# Shaping an antibody against a Sphingomonas STAS/SEC14 protein

An arginine projects from a helix of our target, a STAS/SEC14 domain-containing protein from Sphingomonas. It offers a binder both a charged tip for hydrogen bonds and a hydrocarbon stem to lean against.

Target sequence: MYSITTEPARKLVRLKLMGMLSREQVAALYHEEHLAIRAMHCRPGDHLCIVDLTECPLQLQDVANAFQLGIKSDAKAKRLAMFTGQALGRMQARRIARERDEVMIFERREEAEAWLFADEARSAA

Starting antibody Fv: VH: EVQLVESGGGVVQPGRSLRLSCAASGFTISDSDMHWVRQAPGRGLEWVAVISVIFDVQHYVDSVKGRFTISRDNSKNTLYLQMNSLRAEDTAVYFCASINLLDPENFDYWGQGTLVTVSS VL: DIQMTQSPSSLSASVGDRVTITCRASQSGISIVNWYQQKPGKAPNLLIFAFSDLQSGVPSRFSGSGSGTEFTLTISSLQPEDFAAYYCLQLTASQNTFGQGTRLEIK

Modelled complex:
Amino acid sequence: MYSITTEPARKLVRLKLMGMLSREQVAALYHEEHLAIRAMHCRPGDHLCIVDLTECPLQLQDVANAFQLGIKSDAKAKRLAMFTGQALGRMQARRIARERDEVMIFERREEAEAWLFADEARSAA
Amino acid sequence: EVQLVESGGGVVQPGRSLRLSCAASGFTISDSDMHWVRQAPGRGLEWVAVISVIFDVQHYVDSVKGRFTISRDNSKNTLYLQMNSLRAEDTAVYFCASINLLDPENFDYWGQGTLVTVSS
Amino acid sequence: DIQMTQSPSSLSASVGDRVTITCRASQSGISIVNWYQQKPGKAPNLLIFAFSDLQSGVPSRFSGSGSGTEFTLTISSLQPEDFAAYYCLQLTASQNTFGQGTRLEIK
Repeated sequence: MYSITTEPARKLVRLKLMGMLSREQVAALYHEEHLAIRAMHCRPGDHLCIVDLTECPLQLQDVANAFQLGIKSDAKAKRLAMFTGQALGRMQARRIARERDEVMIFERREEAEAWLFADEARSAA
Repeated sequence: EVQLVESGGGVVQPGRSLRLSCAASGFTISDSDMHWVRQAPGRGLEWVAVISVIFDVQHYVDSVKGRFTISRDNSKNTLYLQMNSLRAEDTAVYFCASINLLDPENFDYWGQGTLVTVSS
Repeated sequence: DIQMTQSPSSLSASVGDRVTITCRASQSGISIVNWYQQKPGKAPNLLIFAFSDLQSGVPSRFSGSGSGTEFTLTISSLQPEDFAAYYCLQLTASQNTFGQGTRLEIK
């Protein structure tokens, strides 16, 4: 299962992954992400993305491969942060995203958010 | 130059089958969401089916589910619509279209259409 | 299923008039709305993508707006070549739905 929400004023996509996913759910997730990016009028490199993996167990290899294929078709984010407290989850995420240099993987939400929203913190100061 | 050319339309009796083809040139159909859209004579546009660039996932309008199958042959750069158990209400001009959400330039491409007439 | 209710279904107008066409979606969600023009015997042409973005080569008299469930196409000063049929299209992850269309005719 997954959830996707947007904050257009921040050009932000929020994803949460929960439990074991199917290939069909991965496809729907990427399609919704592309729609969200287009609906925010983002060009490549404009949007931010945060992925909550805290309730996401290791996925089976065919689902991990599906994510890897979907990333090749995805519009590049300005920054994309993922977080989970599970070391094996972070390893799987790094393998999936290894060809995307705008992606960072964190242990905690606070670290992910600090990195992702660094420009807003600088502007507010 | 991008072209989409539909073929395979014709006159057919109810309950029969047709296969439509859409030959693409000037772009690679595996890089795009590919659609079939139909228009009955004197009527509006109706979306029929899509095959997504993401894992070739297929979706259909309810009225054709179980009867129509969208597919593509990437080696021939060709989109297909297999239409089984045809009904009179399937009579329309069928357009092939590329509506690609991933294209940063937002180009749509459409064919000229092929006519399918289902009548006794 | 998502329904797109387009209004008006037909409209008579004169060159120079301002014309507004509306589409209402039966549901909200993550989607985009495109606008198309179709002339008799021709394939549709994209005018507006993603609610308000003008397609390259389309005159600036065309504009789109809207959010949530209500969307509009506006022609600010009608030209002779604008007499055509117009359609909205809502794109979602699983369903794509055209409005019923609007025929724009010369008065």

All structures and binding effects here are a prediction model's presumably sensible estimates, and none is measured. H: and L: mark the antibody's heavy and light chains, and target residues have no prefix. Numbering runs sequentially along each chain.

At the outset, that arginine, R38, hydrogen-bonds with CDR-H3. CDR-H2 covers a patch around A27, while the light chain reaches from H31 to H41. Each variant is compared with the baseline, the best design so far.

## H:L101D, L:I32L and L:A93N

What happens with an aspartate in CDR-H3, a leucine in CDR-L1 and an asparagine in CDR-L3?

Result: A large predicted loss. In the baseline, H:L101 rests on L35 and makes a backbone hydrogen bond to R38, L:I32 touches R38 and A39, and L:A93 meets H31. The variant cannot be placed reliably. Burying a charge beside L35 may be costly, but no change is isolated.

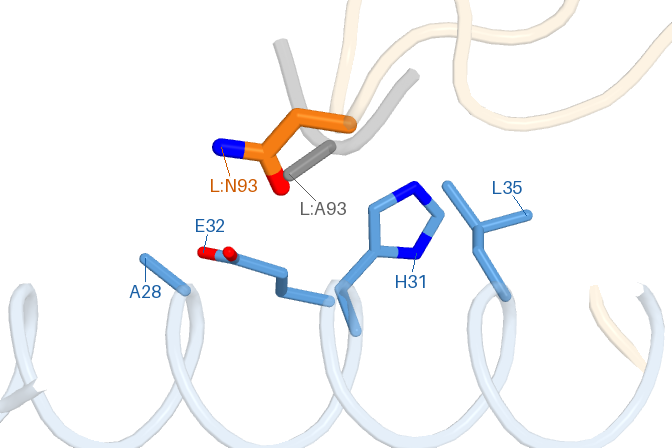
L:A93N near A28, H31, E32 and L35, with the old side chain gray, the new one orange and target residues blue. Each close-up shows one of several predicted models, with close polar atoms joined by dashes; a bond that most other predictions lack is treated as absent in the text.

## H:L101K, H:L102F and L:I30K

How do two lysines and a phenylalanine fare across CDR-H3 and CDR-L1?

Result: The modelled interaction gets much weaker. The original side chains make hydrophobic contacts: H:L101 with L35, H:L102 with H34, and L:I30 with I4, L35 and A36. Lysines probably suit this surface poorly, though no dependable arrangement emerges and the phenylalanine may share the blame.

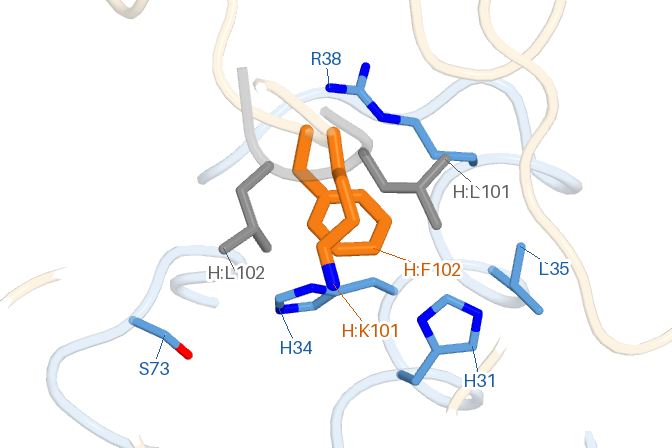
H:L102F and H:L101K beside H31, H34, L35, R38 and S73.

## H:F55S, L:I32H and L:L91R

What if CDR-H2, CDR-L1 and CDR-L3 each become more polar?

Result: This is a far poorer predicted binder, with no trustworthy placement. Serine removes the ring covering V26, A27, A66 and L69, histidine alters the neighbour of R38 and A39, and arginine replaces a leucine that grazes L35. Any of these could be responsible.

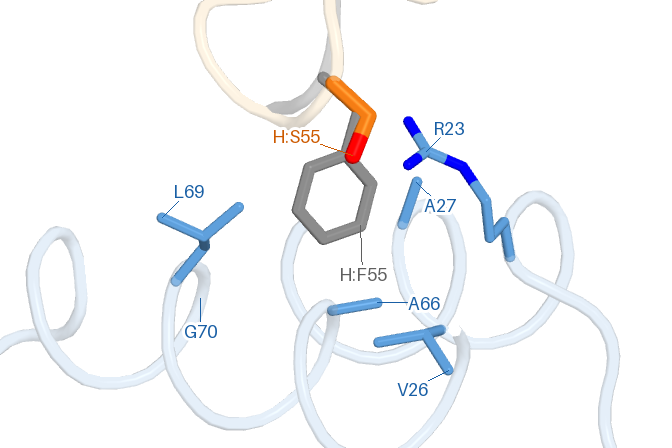
H:F55S, overlaid on the baseline pose, with R23, V26, A27, A66, L69 and G70.

## L:D53I

What does trading a CDR-L2 aspartate for isoleucine do?

Result: It is predicted to destabilize the complex greatly. L:D53 hydrogen-bonds to H41, which an isoleucine side chain cannot do. The new contacts are uncertain, so the cost could lie in the missing bond or in the branched, greasy replacement.

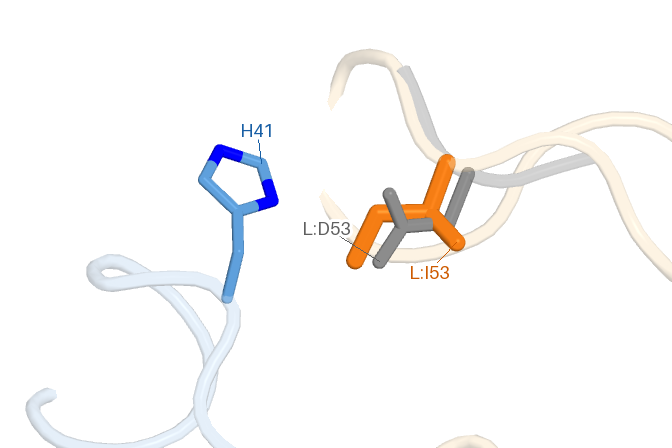
L:D53I next to H41.

## L:I32L

What comes of moving just a methyl branch in CDR-L1?

Result: Predicted binding is about the same, so we keep isoleucine. Leucine holds on to R38 and A39 and also reaches L35, without evident benefit. The first variant's loss therefore probably involves its other changes.

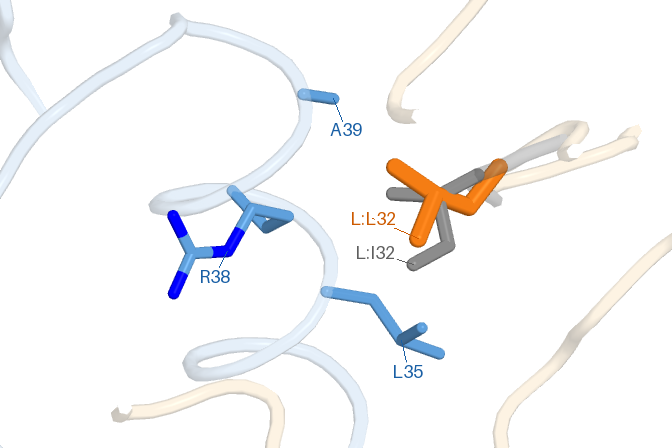
L:I32L with L35, R38 and A39.

## H:L101Y

How does tyrosine compare with leucine at this CDR-H3 position?

Result: The predicted loss is large. Leucine lies against L35 with a backbone bond to R38, whereas the tyrosine variant finds no clear fit. Its rigid ring may crowd the loop away from the helix.

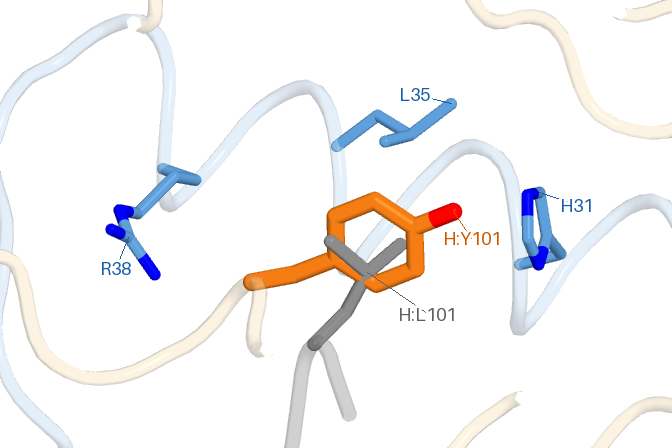
H:L101Y among H31, L35 and R38.

## L:A50W

Suppose a CDR-L2 alanine becomes tryptophan: what follows?

Result: The modelled interaction becomes far weaker. Alanine only brushes R38 and H41, and the tryptophan variant has no credible placement. Light contact need not mean spare room, and the indole may simply not fit.

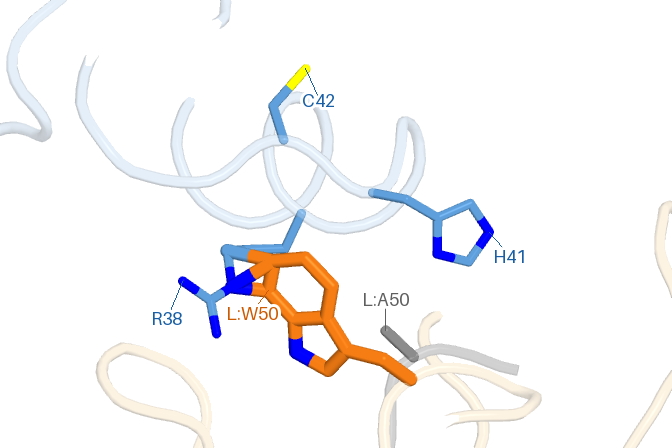
L:A50W near R38, H41 and C42.

## H:L102V

What is the effect of shortening a CDR-H3 leucine to valine?

Result: We get a much poorer predicted binder. Leucine leans on H34, while valine's contacts are unresolved. Valine is shorter and branches nearer the backbone, so it may fall short of H34 or reshape the loop.

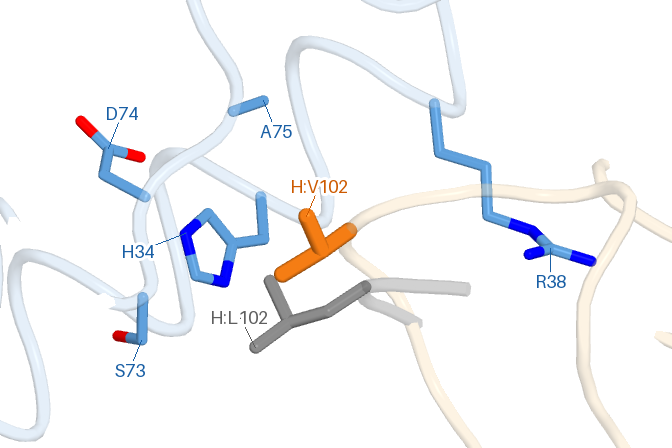
H:L102V with H34, R38, S73, D74 and A75.

## H:F55L and L:F51L

What if leucines replace phenylalanines in CDR-H2 and CDR-L2?

Result: Predicted binding hardly moves, and the baseline stands. H:L55 keeps A27, A66 and L69 but loses V26, and L:L51 lets go of A39. R38 trades its bonds with H:D103 and H:N106 for a salt bridge with L:D53, while L:T92 gains a backbone bond to H31. These shifts may cancel out.

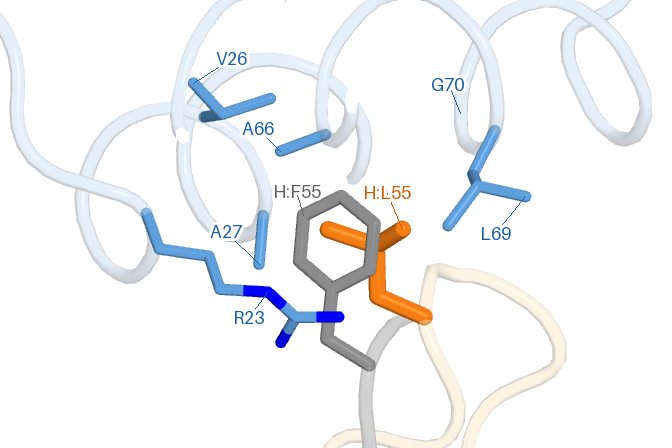
H:F55L facing R23, V26, A27, A66, L69 and G70.

## L:A50N

How does a polar asparagine fare in place of the CDR-L2 alanine?

Result: It brings a large predicted loss. Alanine makes only glancing contact with R38 and H41, and where asparagine would sit is unclear. Since both this amide and the much bigger tryptophan fare badly, the position probably has little room beyond a methyl group.

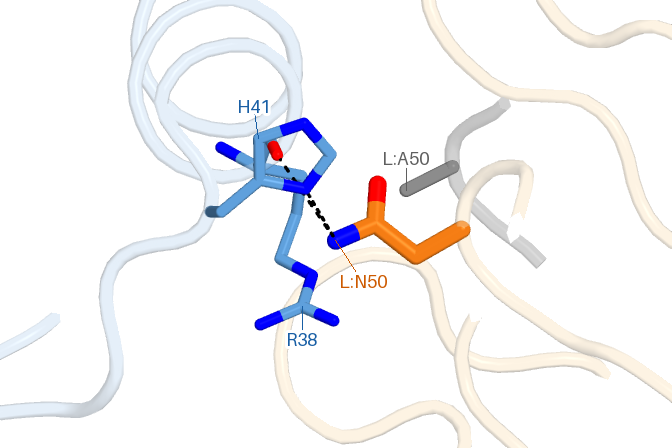
L:A50N next to R38 and H41.

## H:D103S, L:D53G and L:A93V

Where does removing aspartates from CDR-H3 and CDR-L2, while enlarging a CDR-L3 alanine, take us?

Result: A predicted gain, and all three changes enter the baseline. Where alanine meets only H31, L:V93 touches A28, H31 and E32 and makes a backbone bond to H31. L:G53 gives up its hydrogen bond to H41, but L:F49 now rests on that histidine, and L:A50 forms a backbone bond to it while pressing on R38. Meanwhile, H:S103 loses R38 and L:F51 loses A39.

Glycine may let CDR-L2 settle closer than isoleucine could, though no single change can claim the credit.

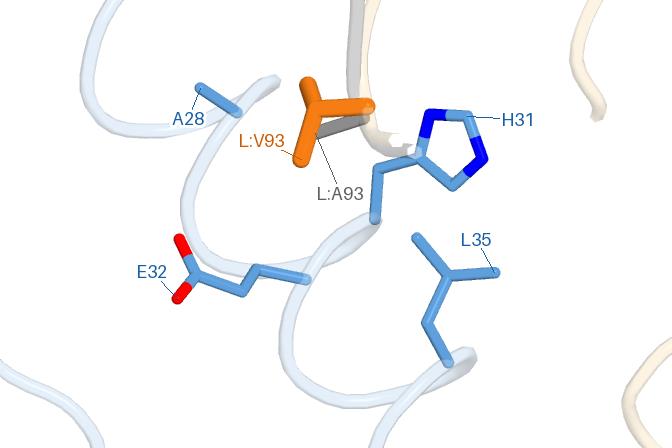
L:A93V beside A28, H31, E32 and L35.

## H:S103D and L:T92G

What happens when the CDR-H3 aspartate returns and CDR-L3 takes a glycine?

Result: The modelled interaction gets stronger, and both changes carry forward. H:D103 recovers the backbone bond to R38 that serine lacks, and H:F107 also meets R38. L:T92 only skims H31 and L35, whereas L:G92 makes a backbone bond to H31. Either change may help by adjusting loop shape.

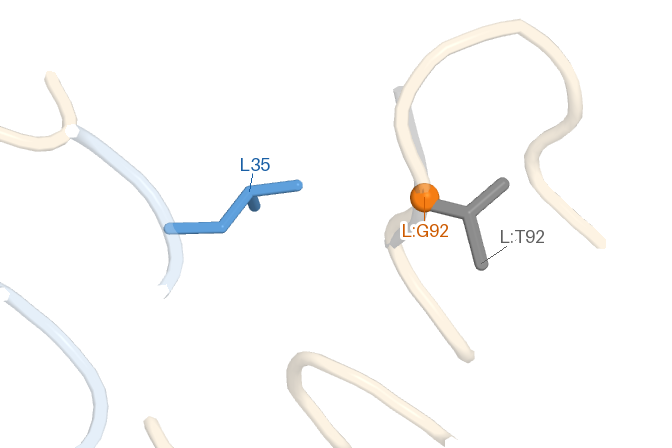
L:T92G near L35.

## L:I32Q and L:A50Y

How do glutamine in CDR-L1 and tyrosine in CDR-L2 fare together?

Result: They are predicted to destabilize the complex severely, leaving its geometry uncertain. In the baseline, L:I32 lies against L35 and R38, and L:A50 sits on R38 with a backbone bond to H41. Tyrosine fits the pattern of larger residues faring badly at L:A50, but glutamine's polarity may also matter.

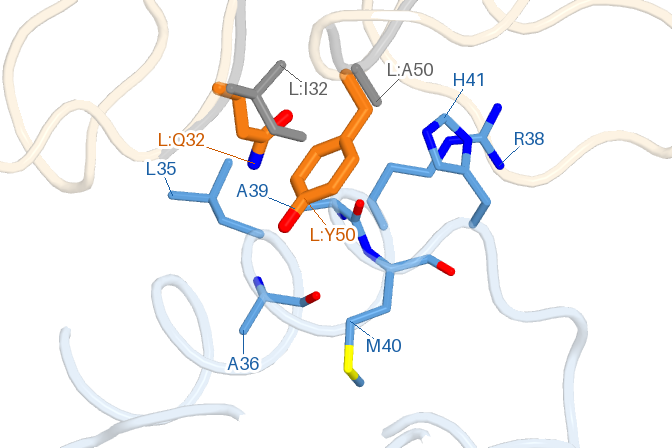
L:A50Y and L:I32Q, overlaid on the baseline pose, with L35, A36, R38, A39, M40 and H41.

## H:S52L

What does leucine do in place of a CDR-H2 serine?

Result: This is a better predicted binder and becomes the baseline. Serine scarcely reaches H31, whereas leucine rests against it, plausibly covering the ring better. H:I54 and L:V93 stop leaning on H31. Farther along the helix, R38 loses H:F107 but gains packing from H:L101 and hydrogen bonds with H:L101 and H:N106.

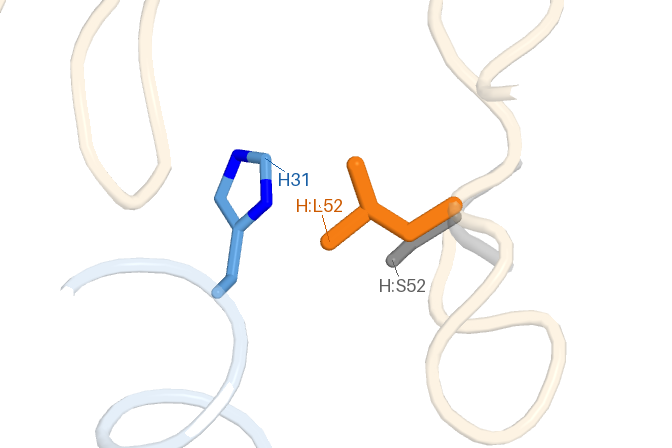
H:S52L beside H31.

## What this target wants

The best design carries H:S52L, L:D53G, L:T92G and L:A93V. It is a far better predicted binder than the start, with a confidently modelled interface.

Final sequence: VH: EVQLVESGGGVVQPGRSLRLSCAASGFTISDSDMHWVRQAPGRGLEWVAVILVIFDVQHYVDSVKGRFTISRDNSKNTLYLQMNSLRAEDTAVYFCASINLLDPENFDYWGQGTLVTVSS VL: DIQMTQSPSSLSASVGDRVTITCRASQSGISIVNWYQQKPGKAPNLLIFAFSGLQSGVPSRFSGSGSGTEFTLTISSLQPEDFAAYYCLQLGVSQNTFGQGTRLEIK

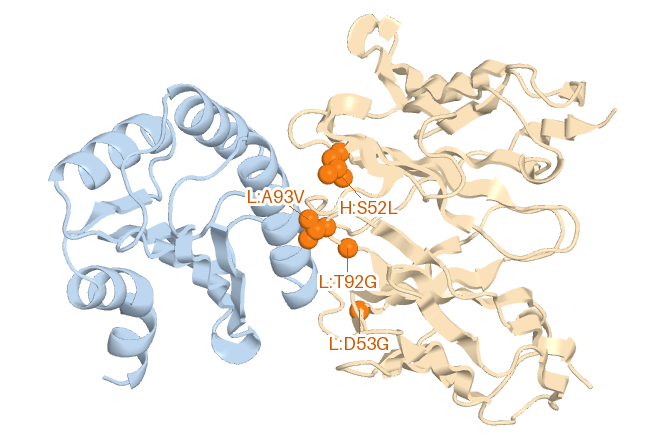
The final complex, with the target pale blue, the binder pale orange and side chains that differ from the start as orange spheres.

The predictions favor surrounding R38 with CDR-H3 hydrogen bonds, from H:N100, H:L101, H:D103 and H:N106, with H:E105 forming a salt bridge to nearby R43. They favor leucines at H:101 and H:102 around H34, an aliphatic residue at L:32 against L35, leucine at H:52 on H31, and a sizeable hydrophobe at H:55 over A27, A66 and L69.

In the light chain, they favor alanine at L:50, beside L:F49 on R38 and H41. Glycines at L:53 and L:92 and valine at L:93 are also favored, though tested only in combinations. The predictions argue against enlarging L:A50, placing isoleucine at L:53, resizing the CDR-H3 leucines and, less certainly, putting charge against the hydrophobic surface around L35.